An arginine on a strand of this target, a VOC family protein from Actinomadura, offers a binder several things at once: a positive charge, a long flank to lie against, and a backbone open to hydrogen bonding.

Target sequence: MPEVSRYAVGAPCWLDLASPDVGASKEFYRGLFGWSSYTLTVDTFGDYEMFTLGGVQGPEVAAMQGLLDSTQQPSWTCYFSTGDAQECSRAVAAAGGQEQAEPRAVAHLGRMAQFADTRGADFGVWEPYEFPGAAVWDEPSALSWVELVAPDVGEARRFYGEVFGWTAVDRPYYRSGYTVWKVDDHPVAGMIPMDEFWPADHPTHWMPYFTVTDCDASAARAVELGARLRVPPSDVPSARFAVMNDPVGARLAIVTQSRVY

The starting design, an 89-residue minibinder: MSELAKKIEKRLEEAKEILEESKDEENIQEAQLILNSILDFFPDVDDSELEEVKEEFEEDDLIYKIIKYYLEKKDLNDVSDLVKEKLGI

Structure prediction before any mutation:
């Protein structure tokens, strides 16, 4: 399996789970994706669990940490590659976002920072040292896409354009439209508008998509392992996907790409 | 009628209108995505609020049945199957 050795600046490159029950989360993702894990102890926030595929010494695909306090909601945080996390922090502030966690080292692997965009969507950046990000991309049991649900598409396009240099292309895929963000003409992320159907206080958020070989089988297995479906397996052009909350309440999607339709 | 009830009703009508135009693969997919937006919403609403919304509709109304079934089962596959059956997809 070829490993990813670098990510373009602004591209999604990593993710980590905030979990109130690290043990339960390890068991769930082991059952669903076959992930193993090992622990890094990080001075500033304790244990950082590295998920791997193909055994504990296999390629890294994601991470996890325990909740920092009782107000933190369980969630997957998506990270975008940057050449300089401190410069990115300044760009976020200048664009009207908010720093949630200042740039800080993760052992010798790199530096991470956490932010909210102008509407409160949490995201992170990863400045690689020895670790470029996820070692596998868009293979079974690995991250393949990230998607923002945003209350104001124009505002989000401005913000992420200023912070990451993203450009945007609209697709008539949905009734309300779908935005594909690009870096150097390569797709990096999607965006769905929050229309008036969403509750006024529903949080805007980034959602990760993990590739699976059989969306229906994986969705059924996820439910057996304690997940709660939010969107049952559904067809879209060239893919079949489902959305769920894992057993601790973190939102994620699974997707099977279709080569025929 | 409450704002939530109006939103659910409007969304369901959008799906019905698409299916009235044709039931080809593309229209079925689009209608299902619209229905999924309704189902994705239910876990974020208190059961008591959903109960109140349900009571705004007649017992033979599809919206009444969808909410009732969700509150009883909490199983989105069962709810999705009910909706597909009633819409002929």

That arginine is R230, and the binder meets it with D40, P43 and D44 from helix 2 and L76 from helix 5. Helix 2 also runs past the target's V231, V236 and F241, while helix 1 faces a loop carrying D195, E196 and F197. All structures here are predicted, and every change in binding is a model's judgment of them rather than a measurement.

Round 1: what does F41Y/D44I do to the starting design? In helix 2, the binder's F41 rests against target F197 and P199, and D44 forms a salt bridge with R230.

Prediction: The pair is severely damaging, and the model cannot place the binder with confidence. Isoleucine cannot keep the salt bridge, and tyrosine brings a hydroxyl to a nonpolar contact. Either could be responsible, and neither is kept.

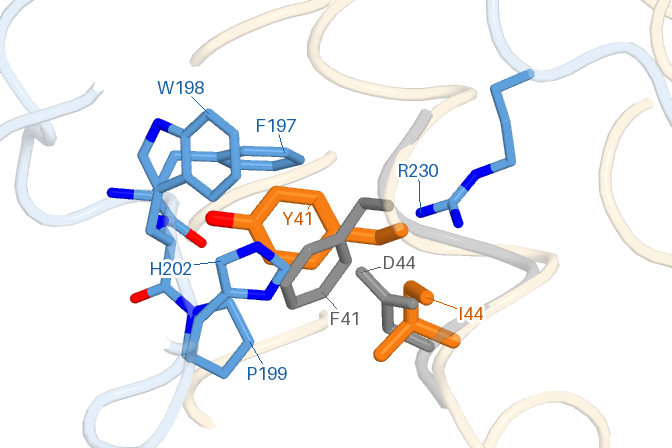
F41Y/D44I laid onto the earlier design's pose, with old side chains in gray, new ones in orange, and target F197, W198, P199, H202 and R230 in blue. Here and below, any dashes link polar atoms that lie close in one sampled model; the text follows the consensus of the predictions, so the two can differ.

Round 2: how does I34S fare? The binder's I34 belongs to helix 2 but has no lasting contact with the target.

Prediction: The edit is tolerated, and the starting design remains the running best. Serine makes no steady contact either. Elsewhere, binder L39 and S80 reach target P232, while binder K84 approaches the similarly charged R240, so small gains and losses may cancel.

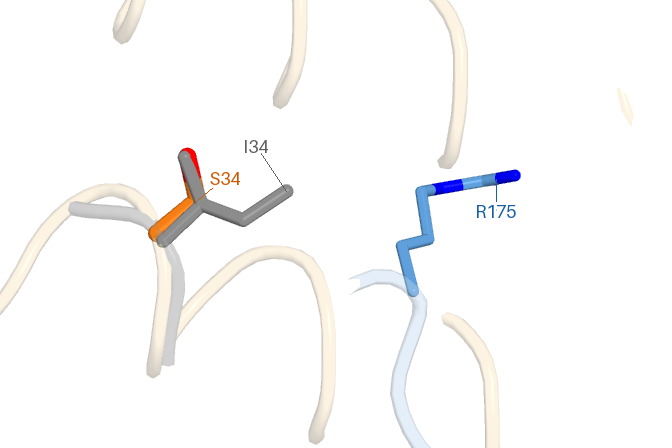
I34S, shown with target R175.

Round 3: what follows from I8N/N36M? I8, in binder helix 1, only grazes target F197. N36, in helix 2, lies against V231 and hydrogen bonds to S234.

Prediction: By the model, this variant is far less likely to bind, and it is dropped. No reliable bound arrangement emerges. Methionine is longer than asparagine and lacks its hydrogen-bonding amide, a plausible cause, though a polar residue at position 8 might also unsettle the binder's fold.

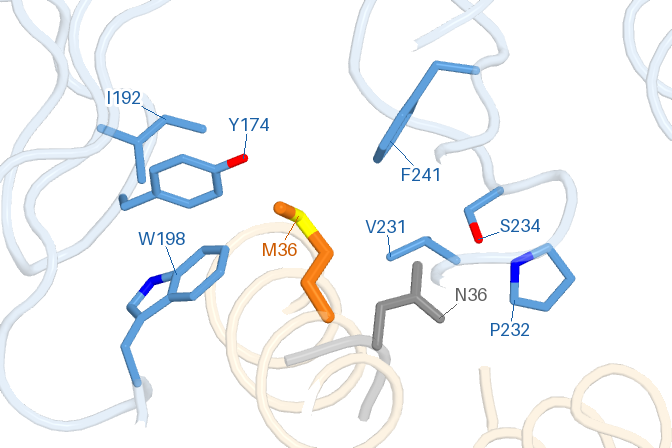
N36M among target residues including V231, P232, S234 and F241.

Round 4: what about I8T alone, at that same glancing contact between helix 1 and target F197?

Prediction: Modelled binding is essentially unchanged, so the running best stands. Threonine brushes F197 much as isoleucine does. This shifts suspicion toward N36M in round 3, although tolerance of threonine need not extend to asparagine.

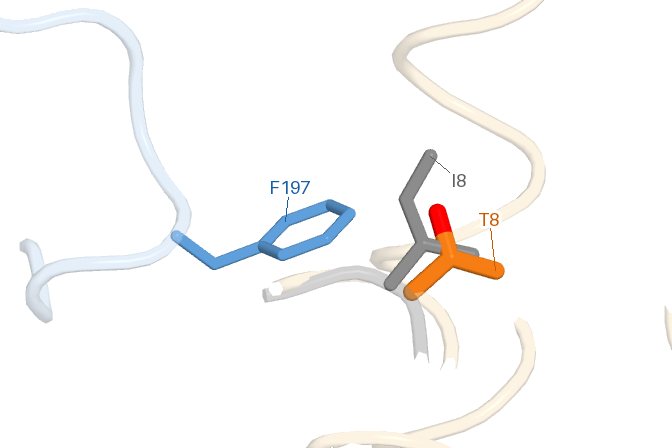
I8T beside target F197.

Round 5: how does the design respond to Q29H/P43K? These positions lie toward opposite ends of binder helix 2, Q29 against target D235 and V236, and P43 against R228 and R230.

Prediction: Binding is expected to be much weaker, and both edits are discarded. The model finds no convincing placement. Lysine would bring a positive charge up to the arginines, and a histidine ring may fit poorly where glutamine can flex, but the effects cannot be separated.

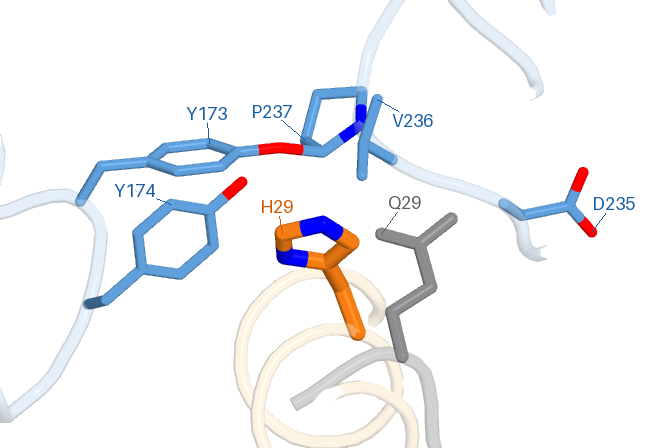
Q29H with target Y173, Y174, D235, V236 and P237.

Round 6: does E30D make a difference? E30, in binder helix 2, forms a salt bridge with target R175.

Prediction: This small edit is heavily damaging and is not kept. The binder no longer has a well-defined position on the target. Aspartate has the same charge but is one methylene shorter, which suggests that reach matters here. Its lower preference for helices may add to the cost.

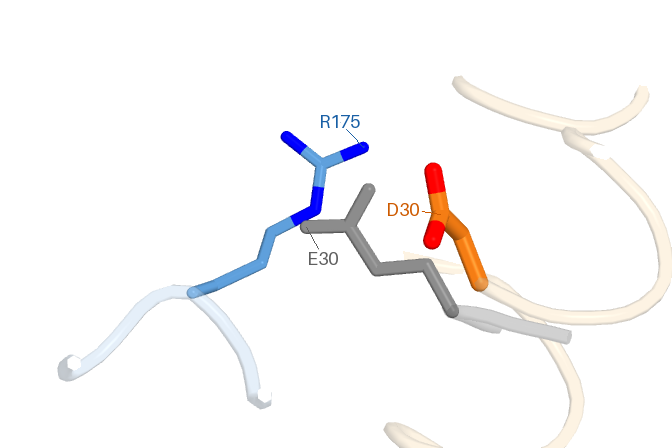
E30D next to target R175.

Round 7: what happens with D40Y? The binder's D40, in helix 2, forms salt bridges with target R230 and R251, touches R230 and V231, and has a backbone hydrogen bond to R230.

Prediction: The variant is predicted to bind much more tightly and becomes the running best. Tyrosine keeps the backbone bond and the contacts with R230 and V231, adds W198, and hydrogen bonds to R251. The ring's extra surface appears to outweigh losing both the salt bridges and binder I38's contact with F197.

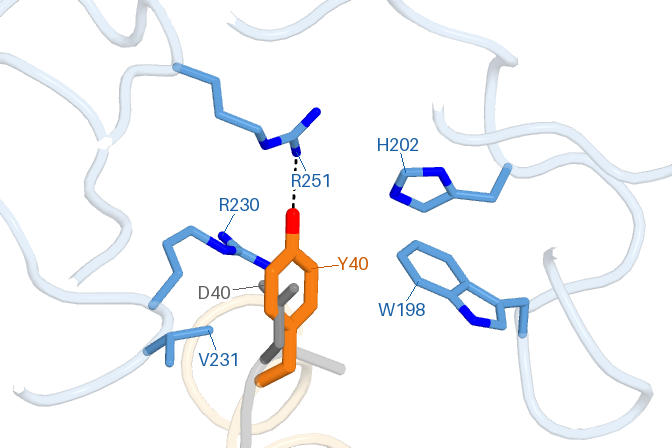
D40Y surrounded by target W198, H202, R230, V231 and R251.

Round 8: what is the effect of E55D? E55 sits in binder helix 3, with no sustained target contact.

Prediction: The edit is neutral, and the running best stays. Aspartate also remains out of contact, which probably explains why the shortening that is so costly at position 30 passes unnoticed here.

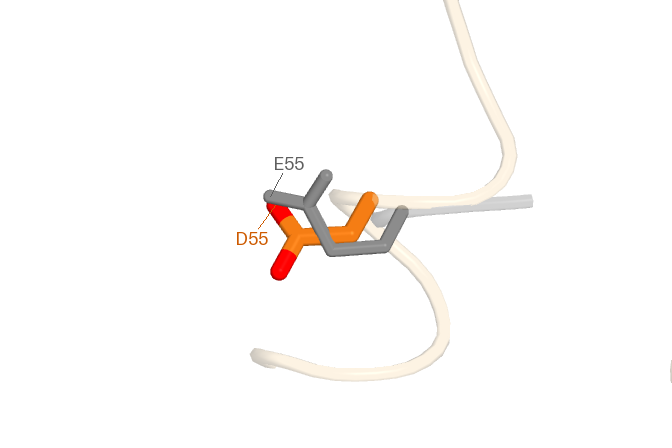
E55D, with no target residue near enough to draw.

Round 9: where does Y40F/F41S lead? Binder Y40 nestles against target W198, R230 and V231, hydrogen bonding to R251 and, through the backbone, to R230. Its neighbor F41 now lies on W198 and P199.

Prediction: The model makes binding far less likely, and the pair is rejected. F40 shifts to L229 and P232, and S41 touches F197. Binder D44 gains a salt bridge with R228, but L33 loses V236, and N36 loses V231 and S234. Removing both the hydroxyl and the neighboring ring seems to dislodge helix 2.

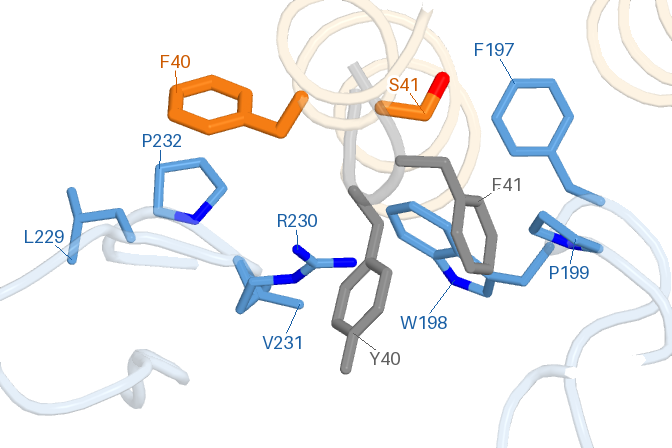
Y40F/F41S with target F197 to P199 and L229 to P232.

Round 10: what does Y69L/L76V bring? Y69, in binder helix 4, makes no steady target contact, while L76, in helix 5, leans on target L229 and R230.

Prediction: The pair is advantageous and joins D40Y in the running best. V76 touches the same residues as leucine, and L69 stays off the target. The contacts do not explain the gain; a subtle change in how the helices sit together is possible.

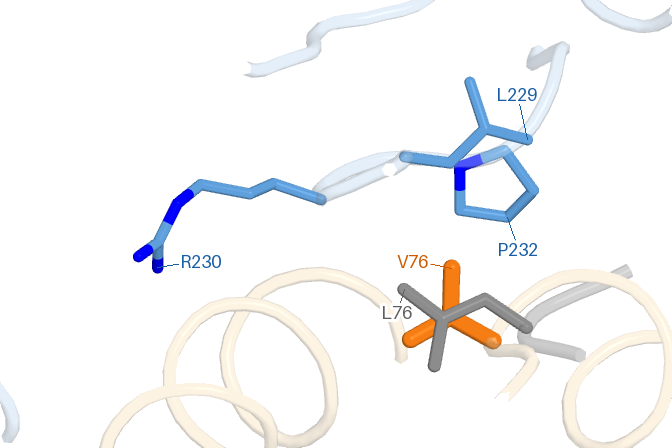
L76V facing target L229, R230 and P232.

Round 11: how does Q29N/V76L compare? Binder Q29 lies along target D235 and V236, and V76 along L229 and R230.

Prediction: This variant is predicted to bind more weakly, so Q29 and V76 stay. The shorter asparagine loses V236 and only skims D235, whereas leucine keeps valine's partners. Lost reach at position 29 is a reasonable explanation, but undoing L76V could contribute too.

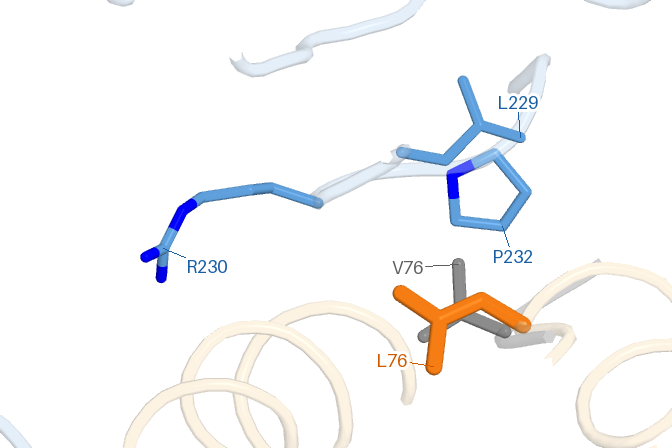
V76L alongside target L229, R230 and P232.

Round 12: what comes of L33R? In binder helix 2, L33 occupies a hydrophobic patch formed by target Y174, V236 and F241.

Prediction: Arginine is tolerated but does not displace the running best. It keeps Y174 and trades V236 and F241 for a salt bridge with D195, while binder E30 loses its bridge to R175. The new charge pair may roughly repay those losses.

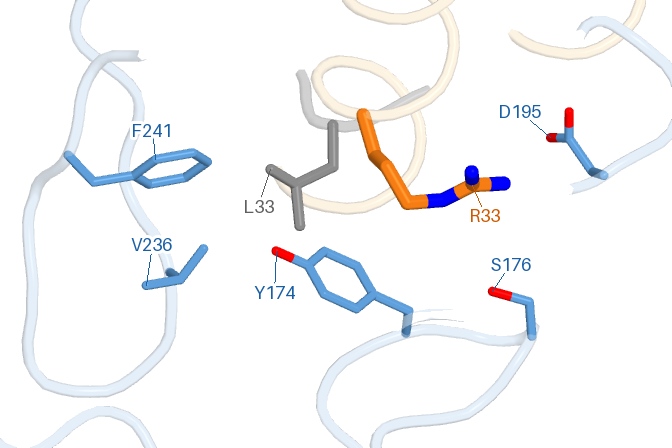
L33R with target Y174, S176, D195, V236 and F241.

Round 13: what does Y40D, restoring the original residue, do now? Binder Y40 still contacts target W198, R230 and V231 and keeps its backbone bond to R230.

Prediction: The reversal is advantageous, giving a running best with only Y69L/L76V. Aspartate regains the salt bridges with R230 and R251, retaining the backbone bond and V231. Binder L39 also meets P232, and P43 meets R230.

Round 7 favors the opposite swap, so context seems to decide. With Y69L/L76V present, tyrosine no longer shows its hydrogen bond to R251, which may tip the balance toward aspartate.

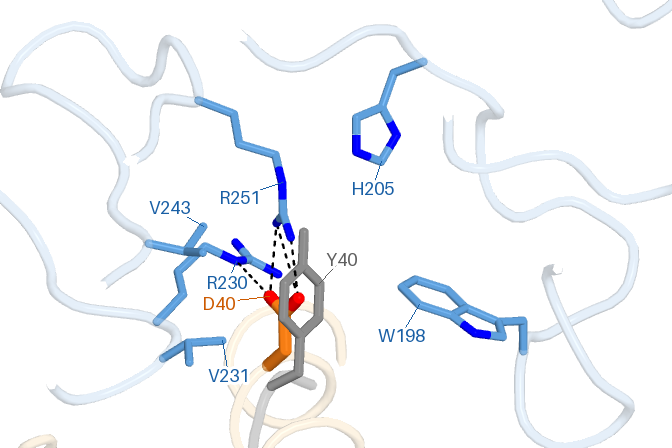
Y40D amid target residues including W198, R230, V231 and R251.

Round 14: does I34L/E55D change anything? Neither I34 in binder helix 2 nor E55 in helix 3 holds a steady contact with the target.

Prediction: Computed binding stays about level, and the pair is not carried forward. The new residues do not engage the target either, and both preserve the chemistry of those they replace.

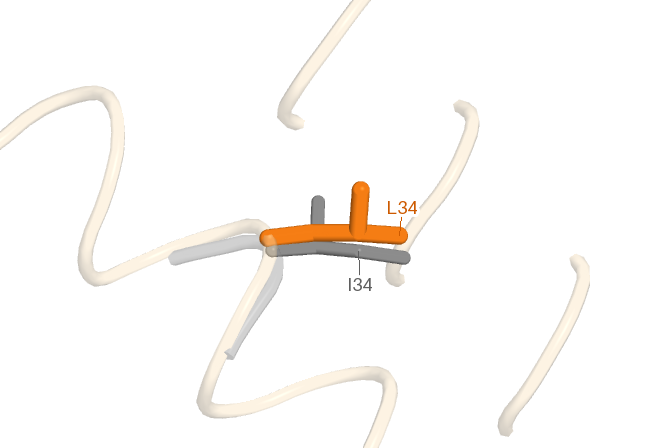
I34L, with no target residue within drawing distance.

Round 15: what about the charge reversal E9K? E9 is in binder helix 1 and has no regular partner on the target.

Prediction: The design is about as likely to bind as before, by the model, and the running best holds. Lysine finds no partner either, presumably because this position points away from the interface.

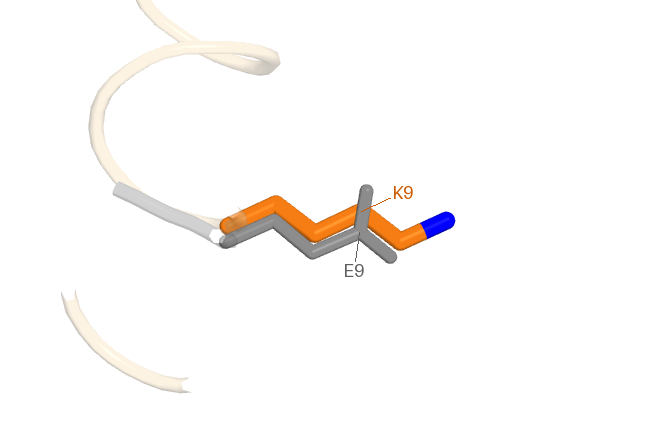
E9K, with no target residue close enough to appear.

Round 16: how do the edits behave when combined as E9K/I34L? In the running best, neither E9 nor I34 steadily touches the target.

Prediction: Together they are predicted to bind more tightly, and the variant becomes the running best. K9 and L34 remain out of contact, but binder S37 now meets target F197, and D40 meets W198. Neither edit helps in its earlier round, so they may jointly adjust how helices 1 and 2 sit.

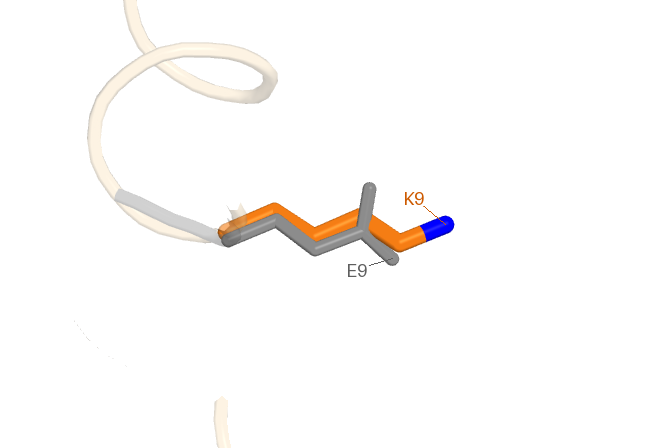
E9K in the E9K/I34L variant, with no target residue near enough to show.

The overall best design carries E9K/I34L/Y69L/L76V. Its interface is confidently modelled, and it is predicted to bind much more tightly than the start.

Final sequence: MSELAKKIKKRLEEAKEILEESKDEENIQEAQLLLNSILDFFPDVDDSELEEVKEEFEEDDLIYKIIKLYLEKKDVNDVSDLVKEKLGI

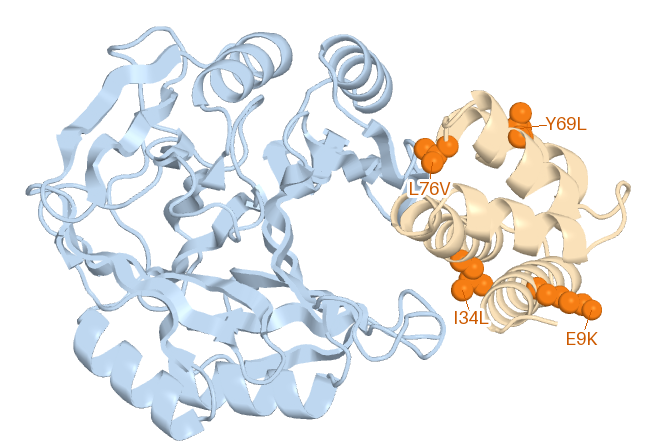
The whole final complex, with the target in pale blue, the binder in pale orange, and side chains that differ from the start as orange spheres.

The predictions favor a binder that lays helix 2 across the site and answers the target's arginines with acids: D40 for R230 and R251, and D44 for R230. Tyrosine can also serve at position 40, depending on the rest of the design. Binder position 30 favors glutamate over the shorter aspartate near target Y174 and R175.

The favored design also has an aromatic F41 on the target's F197 to P199 stretch, an amide at N36 for S234, and a long Q29 for D235 and V236, though these positions are tested only in paired edits. Binder L33 covers the hydrophobic patch, where arginine is tolerated, and a compact V76 lies on L229, R230 and P232. In helix 1, the untested K10 and R11 pair with target E196 and D195.

The model argues against shortening E30 and, less directly, against replacing N36 or F41, removing the acid at 44, or putting a positive charge at 43. Positions outside the interface are generally more forgiving, and the predictions favor trying edits there in combination, even when they look neutral separately.